# A nanobody against a Microbacterium DUF1697 domain-containing protein

The target was a DUF1697 domain-containing protein from an unclassified Microbacterium.

Target sequence: MRQVVFLRNVNQGQRGHPSTADILSAFADAGYPDAATYRSNGTVVVDAEIDDEGVADVVAALAVRSGEERSALRLPMAELSVIVRRFGDEPARRELTVHAAGAVAADDPRLRSDAERWGCRVLGAGDGWVVSAHDRDEGVSATPALEQFTGMPATSRGLRTIVGLVNRFGD

Starting nanobody, numbered sequentially: EVQLVESGGGLVQAGGSLRLSCVASGIDIKFRILAWYRQPPGNERDWVATIYFDWTVYADSVKGRFTVSRDNAKNTLYLQMNSLEPEDTATYYCWDFDSSIWGQGTLVTVSS

Folding the sequences together gives this model.
Amino acid sequence: MRQVVFLRNVNQGQRGHPSTADILSAFADAGYPDAATYRSNGTVVVDAEIDDEGVADVVAALAVRSGEERSALRLPMAELSVIVRRFGDEPARRELTVHAAGAVAADDPRLRSDAERWGCRVLGAGDGWVVSAHDRDEGVSATPALEQFTGMPATSRGLRTIVGLVNRFGD
Amino acid sequence: EVQLVESGGGLVQAGGSLRLSCVASGIDIKFRILAWYRQPPGNERDWVATIYFDWTVYADSVKGRFTVSRDNAKNTLYLQMNSLEPEDTATYYCWDFDSSIWGQGTLVTVSS
Repeated sequence: MRQVVFLRNVNQGQRGHPSTADILSAFADAGYPDAATYRSNGTVVVDAEIDDEGVADVVAALAVRSGEERSALRLPMAELSVIVRRFGDEPARRELTVHAAGAVAADDPRLRSDAERWGCRVLGAGDGWVVSAHDRDEGVSATPALEQFTGMPATSRGLRTIVGLVNRFGD
Repeated sequence: EVQLVESGGGLVQAGGSLRLSCVASGIDIKFRILAWYRQPPGNERDWVATIYFDWTVYADSVKGRFTVSRDNAKNTLYLQMNSLEPEDTATYYCWDFDSSIWGQGTLVTVSS
């Protein structure tokens, strides 16, 4: 079953950041030789099941090749396809946040309050993800709200990127 | 079997510092999401900080004053607490996400 890995804090090719080749080699070293990157922000498609130990192996291999550990989160491609079906018709000003906690309730008053402090309105949630709408095109993210609410790692991608990802790699 | 053992708690004056330790066995902390929580007297357990590889995150109430870190060779998690205030008085626990195992806790008392 196809998985998508979201490396945190990666701008491929910038000084101090892994190159695309570094990323693909790290996945191959960890046992995922068919991995493919999407764009330059550390979004990687893996045509295999990858568990927590697999993610840890990738992170370790990447640290060897690029000099820094980069945390990673993942979702099944099938779940991303569901997200795109539900929210992808209006991708502007929307963001997918992936997090390490389990399911969160989209209508939880504390989560909504935390998101509003960051200019975000929660539209939906599932196991390991939240979709939010933003009042501005830049300078806002739901990541800090999710990190405070869950106490767990979180990372975000614009929903336009997710739509493109699913269109290219979905099935 | 997973075990987490906290130490380093004690009595400290407001404005002071302490470093807490959590020694792990039965897991390799290098690969784990680990956290510090605290339970003030008579209150619920509150999240303090989490570490996973290069990622750290802090509760707003401790940001800038507390630092979570680890020593993978010693399989030990640390919490450096600076600029302590009386409201930091609590029993501090380390916690492993995957196993849901808590340590036994170490008491920190901050006097005014």

All structures and changes in binding described here were predicted by computation, not measured.

## 1. W55->R

Carrying W55->R, the binder was greatly impaired in predicted binding relative to the starting design, the initial reference. In CDR2, W55 had rested against target R8, E147, M152 and P153 and hydrogen-bonded to E147. The variant could not be placed reliably. Arginine can pair with glutamate, but it probably could not replace the broad indole ring against methionine and proline.

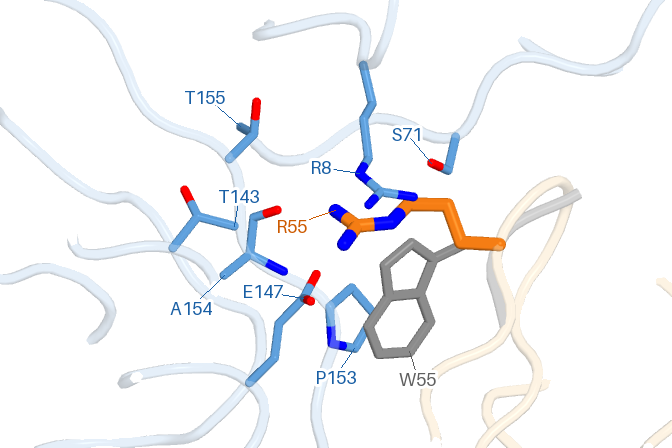
W55->R overlaid on the earlier pose near target R8, E147 and P153, with the old side chain gray, the new one orange and target residues blue. In every panel, a dashed line is a polar contact in that particular model; the discussion ignores those that don't recur across predictions.

## 2. F53->Y and D54->K

The predicted outcome for F53->Y with D54->K, compared with the reference, was a large loss. These CDR2 neighbors had both touched target E69; F53 also met A56 and V59, and D54 hydrogen-bonded to the backbone of S71. No dependable pose emerged, and the added hydroxyl and the reversed charge could not be judged separately.

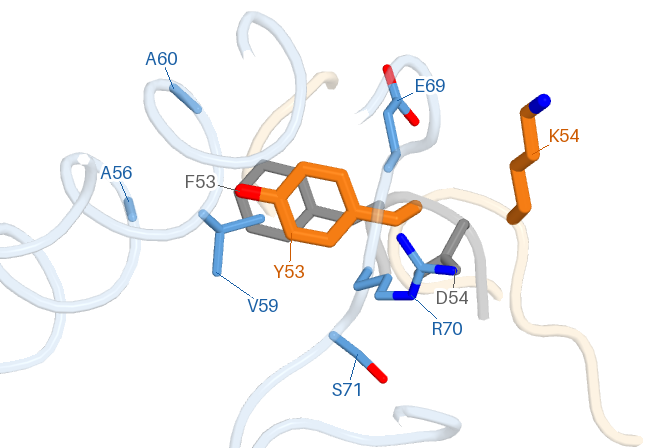
F53->Y and D54->K near target V59, E69 and S71.

## 3. D98->I

Introducing D98->I brought an improvement in predicted binding. In CDR3, D98 had held a negative charge close to target D52. Isoleucine lay against D52 and E53 instead, presumably relieving the repulsion. Elsewhere, binder K30 and R32 formed salt bridges with target E69 and E53, respectively, and binder F31 shifted from A56 to A60, while W47 and F53 each lost a contact. This variant became the reference.

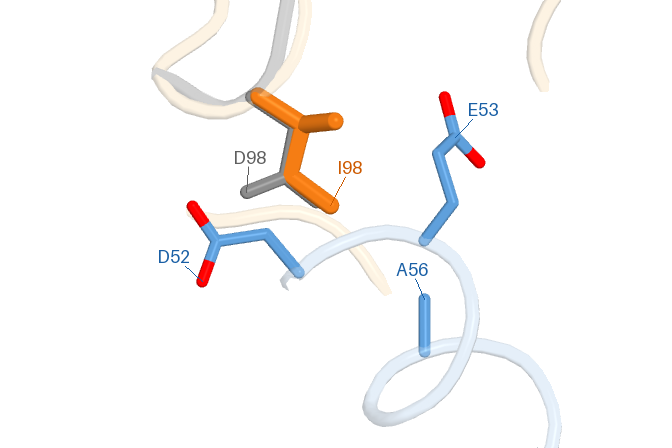
D98->I near target D52, E53 and A56, with the old binder overlaid on the new pose.

## 4. K30->L

K30->L on the binder left predicted binding about level with the reference. The CDR1 lysine had paired with target E69, which leucine only grazed. The salt bridge evidently contributed little, as often happens when water competes for both charges. K30 was retained.

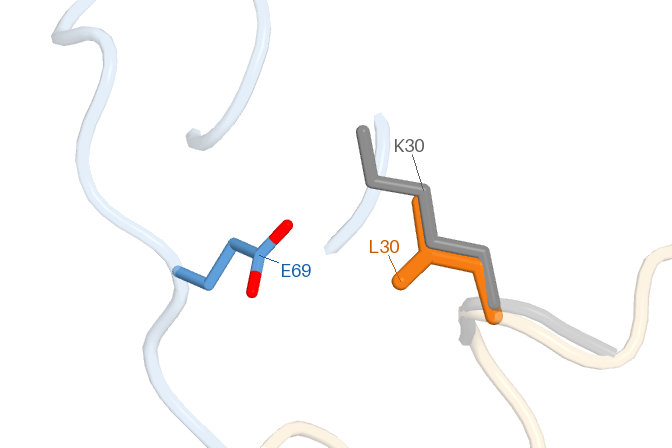
K30->L beside target E69.

## 5. I33->R

With I33->R, the binder was severely impaired in modelled binding relative to the reference. This CDR1 isoleucine had sat against target M152 and P153, and the variant had no trustworthy pose. A long, charged side chain was probably a poor match for that nonpolar patch.

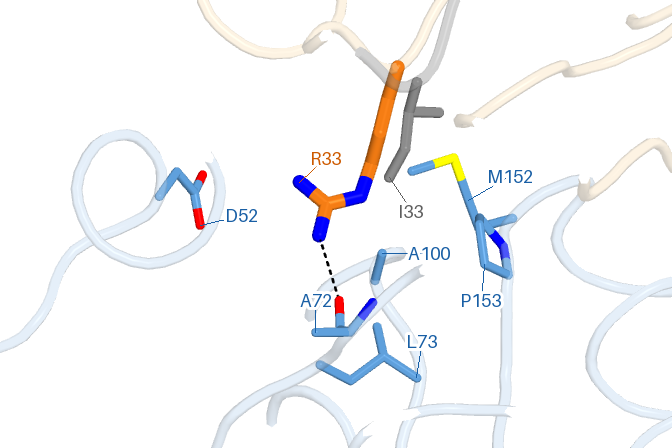
I33->R near target M152 and P153.

## 6. I33->K and F97->Y

For I33->K with F97->Y, the computed outcome against the reference was a heavy loss. Binder I33 had contacted target M152 and P153, while F97 in CDR3 had touched D52, A100 and M152. The complex again could not be modelled with confidence. The result was consistent with position 33 disfavoring positive charge, although the tyrosine may have contributed.

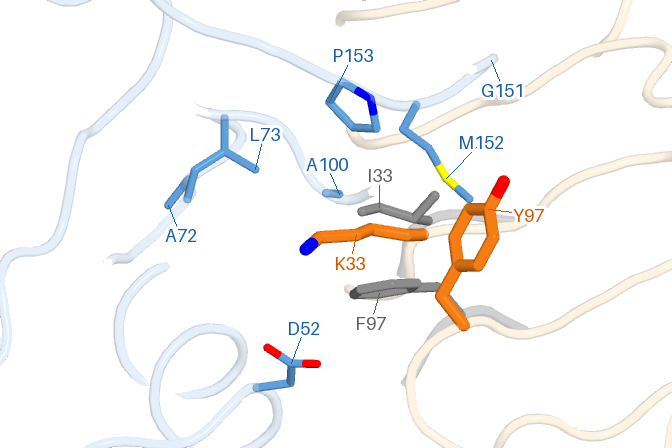
I33->K and F97->Y near target D52, A100, M152 and P153.

## 7. F31->Y and I98->D

Introducing F31->Y and I98->D produced a decline in predicted binding from the reference. In CDR1, the ring at position 31 moved from target V59 and A60 to A56. Aspartate 98 again placed like charge beside target D52, and the salt bridges from binder K30 and R32 disappeared. Binder W47 and F53 regained contacts, but these did not compensate. Given variant 3, the restored aspartate was the likelier cause.

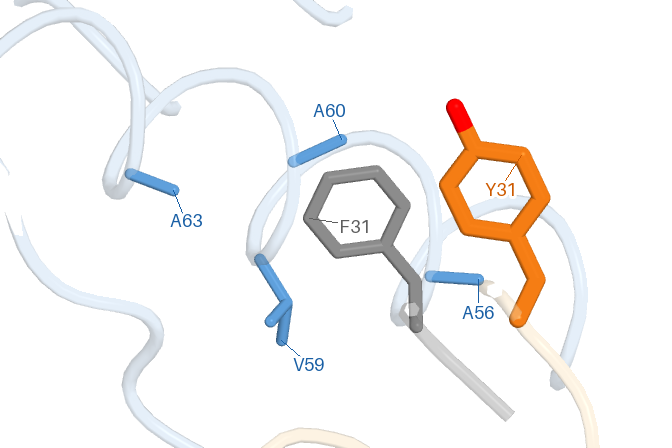
F31->Y near target A56, V59 and A60.

## 8. F53->K

F53->K on the binder sent predicted binding far below the reference. The phenyl ring had spanned target V59, E69, R70 and S71; with lysine, no credible pose was found. Although E69 offered an opposite charge, this site seemed to depend on the ring's shape and nonpolar surface.

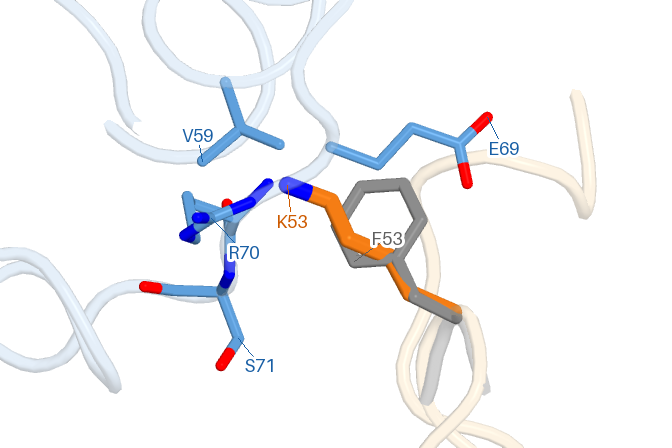
F53->K overlaid on the earlier pose near target V59, E69, R70 and S71.

## 9. F31->Y and F97->M

Carrying F31->Y and F97->M, the binder was essentially unchanged from the reference in predicted binding. Y31 kept target A60 but lost V59, and M97 kept M152 but lost D52 and A100. Binder I33 and F53 also gave up one contact each. The contacts did not explain why these losses cost so little, but the tolerance of Y31 here pointed further to D98 in variant 7. Neither mutation was kept.

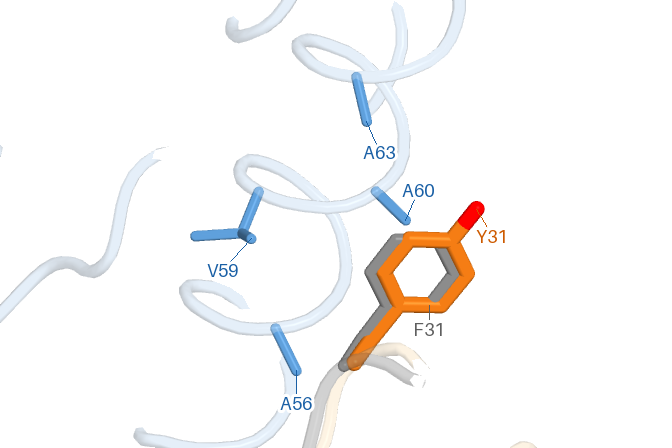
F31->Y beside target V59, A60 and A63.

## 10. R32->Y and F97->L

The modelled outcome for R32->Y with F97->L, set against the reference, was a loss. In CDR1, tyrosine traded the salt bridge to target E53 for contact with A56. L97 scarcely reached target A100 and M152, and binder I33 lost touch with M152. Either the missing charge pair or the looser packing could have been responsible.

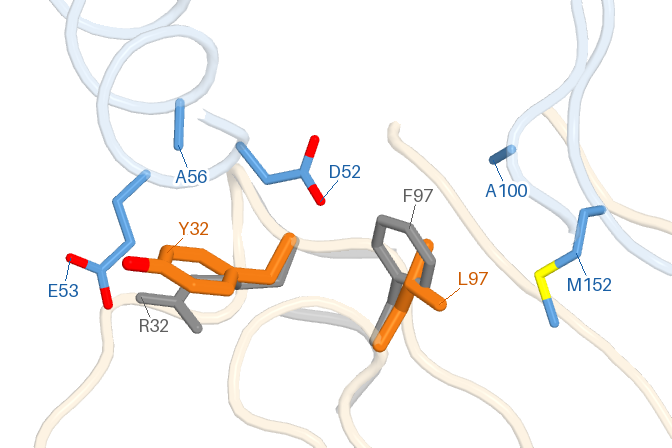
R32->Y and F97->L near target E53, A56, A100 and M152.

## 11. R32->Q and F53->P

Introducing R32->Q and F53->P led to a steep decline in expected binding from the reference, with no reliable pose. Glutamine removed the charge that had paired with target E53. Proline removed the aromatic ring from target V59 and E69 through S71, and may also have distorted CDR2. Their separate effects remained unknown.

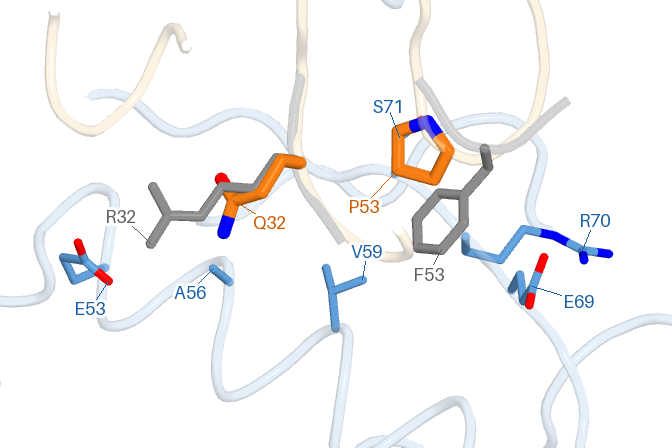
R32->Q and F53->P overlaid on the earlier pose near target E53, V59 and E69.

## 12. K30->R and Y52->L

K30->R and Y52->L on the binder raised predicted binding above the reference. R30 preserved the salt bridge to target E69. In CDR2, L52 still touched target S71 but gave up the tyrosine's contact with P153 and its hydrogen bond to the backbone of A72. Binder F31 newly reached target A63. The smaller side chain may have let the loops settle better, though the contacts did not clearly account for the gain. Both mutations entered the reference.

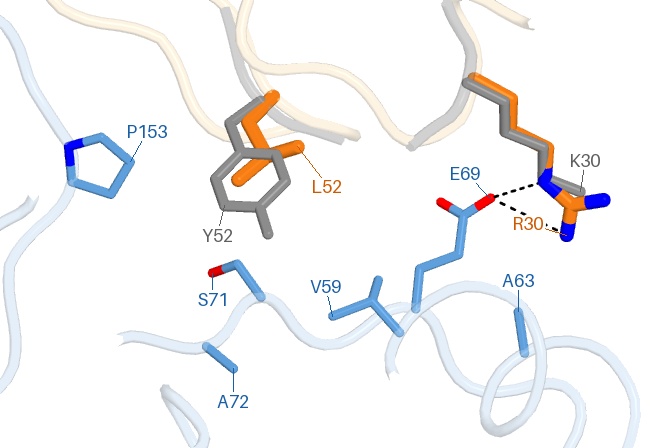
K30->R and Y52->L near target E69, S71, A72 and P153.

## 13. L52->I and F97->R

With L52->I and F97->R, the binder was improved in predicted binding over the reference. I52 met target S71 as leucine had. F97 had only lain against target D52 and M152, whereas R97 formed a salt bridge with D52, touched A100 and hydrogen-bonded to its backbone. Binder T50 gained contact with M152 as I33 lost it. The arginine's polar contacts were the most plausible source of the gain, although neither mutation was tested alone. Both were carried into the new reference.

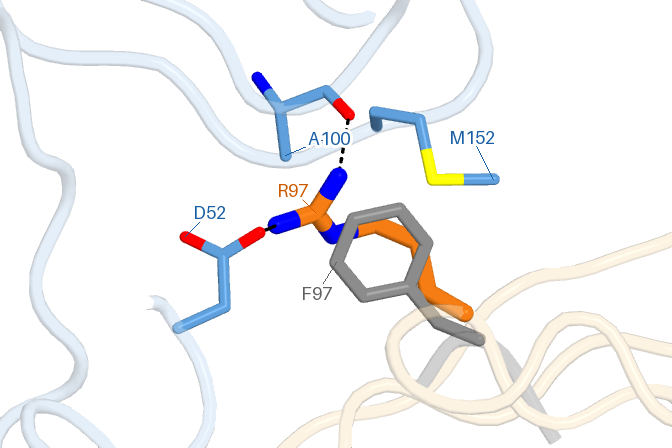
F97->R near target D52, A100 and M152.

## 14. V57->W

The computed outcome for V57->W, relative to the reference, was a loss. This CDR2 valine had fitted against target Q148 and G151. Tryptophan reached instead to R8, E147 and P153 and hydrogen-bonded to E147, while binder W55 lost its own hold on E147 and met E69. Binder D54 also came near the like charge of target E69. The new ring appeared to displace a well-placed neighbor, so V57 stayed.

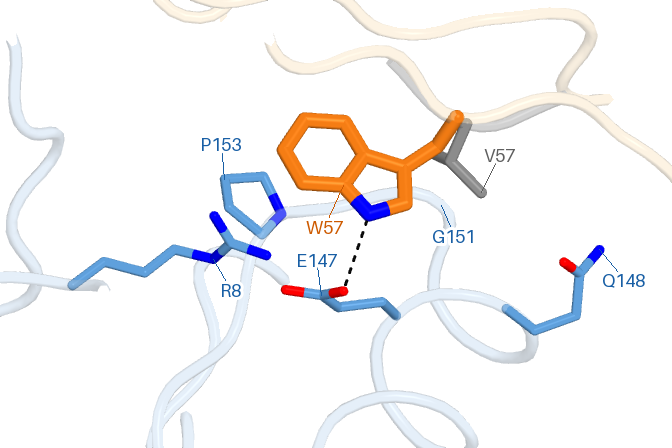
V57->W near target R8, E147, Q148 and P153.

## 15. F31->N and F53->N

Introducing F31->N and F53->N caused a large drop in predicted binding from the reference. N31 kept only target V59, losing A60, and N53 kept only E69, losing V59, R70 and S71. Binder W55 lost its hydrogen bond to E147, and T50 left M152. A new salt bridge from the binder's framework R70 to target E69 did not compensate. Two small amides probably covered too little of the surface the rings had occupied.

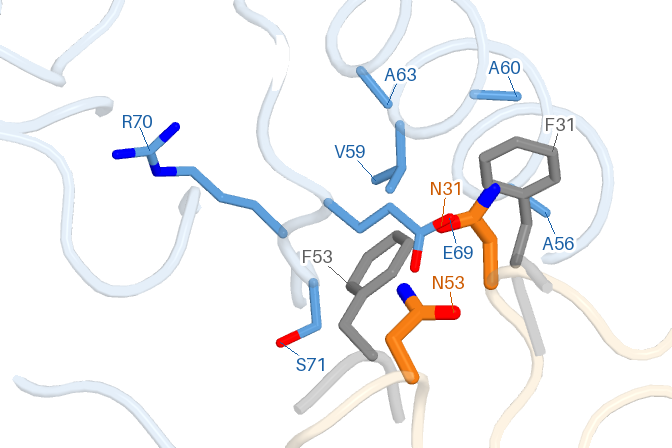
F31->N and F53->N near target V59, A60, E69 and S71.

## 16. W55->R and R97->Y

W55->R and R97->Y on the binder put predicted binding far below the reference and left the pose uncertain. The mutations removed both the indole that engaged target E147, M152 and P153 and the arginine that bonded to D52 and A100. W55->R alone had been very damaging in variant 1, so the tyrosine's share could not be judged.

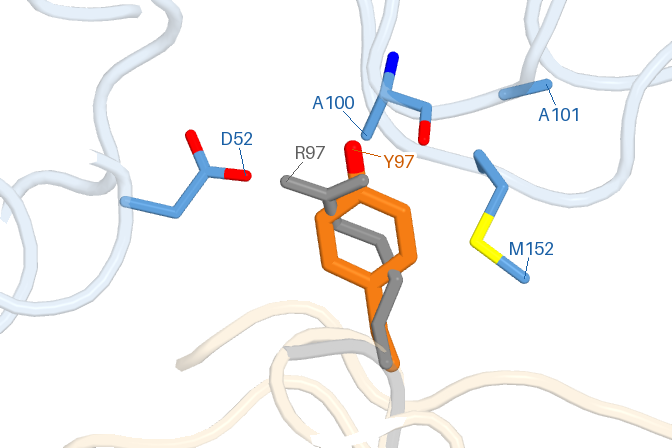
R97->Y overlaid on the earlier pose near target D52, A100 and M152.

## What the target favors

Variant 13 was the best design overall, carrying K30->R, Y52->I, F97->R and D98->I. Its interface was modelled with confidence, and its predicted binding far exceeded that of the starting nanobody.

Final sequence: EVQLVESGGGLVQAGGSLRLSCVASGIDIRFRILAWYRQPPGNERDWVATIIFDWTVYADSVKGRFTVSRDNAKNTLYLQMNSLEPEDTATYYCWDRISSIWGQGTLVTVSS

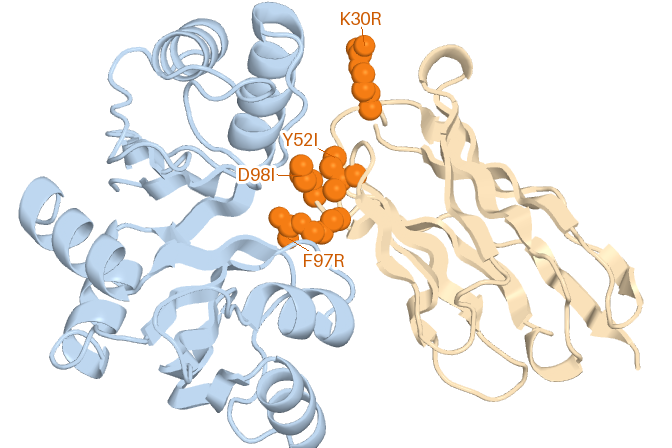
The final complex, with the target pale blue, the binder pale orange and side chains that differ from the start as orange spheres.

The predictions favored two aromatic anchors in CDR2: F53 against target V59 and E69 through S71, and W55 against E147, M152 and P153. Around them, the preferred binder had a ring at 31 on the V59 and A60 helix, nonpolar I33 by P153, and compact aliphatic residues at 52 and 57. Binder T50 and Y58 added hydrogen bonds to target G151 and Q148.

Facing the acidic target pair D52 and E53, the predictions favored arginines at binder positions 32 and 97 and uncharged isoleucine at 98, whereas charge at 30 seemed dispensable. They argued against aspartate at 98, tryptophan at 57 and positive charge at 33, 53 or 55, even where a target glutamate lay nearby.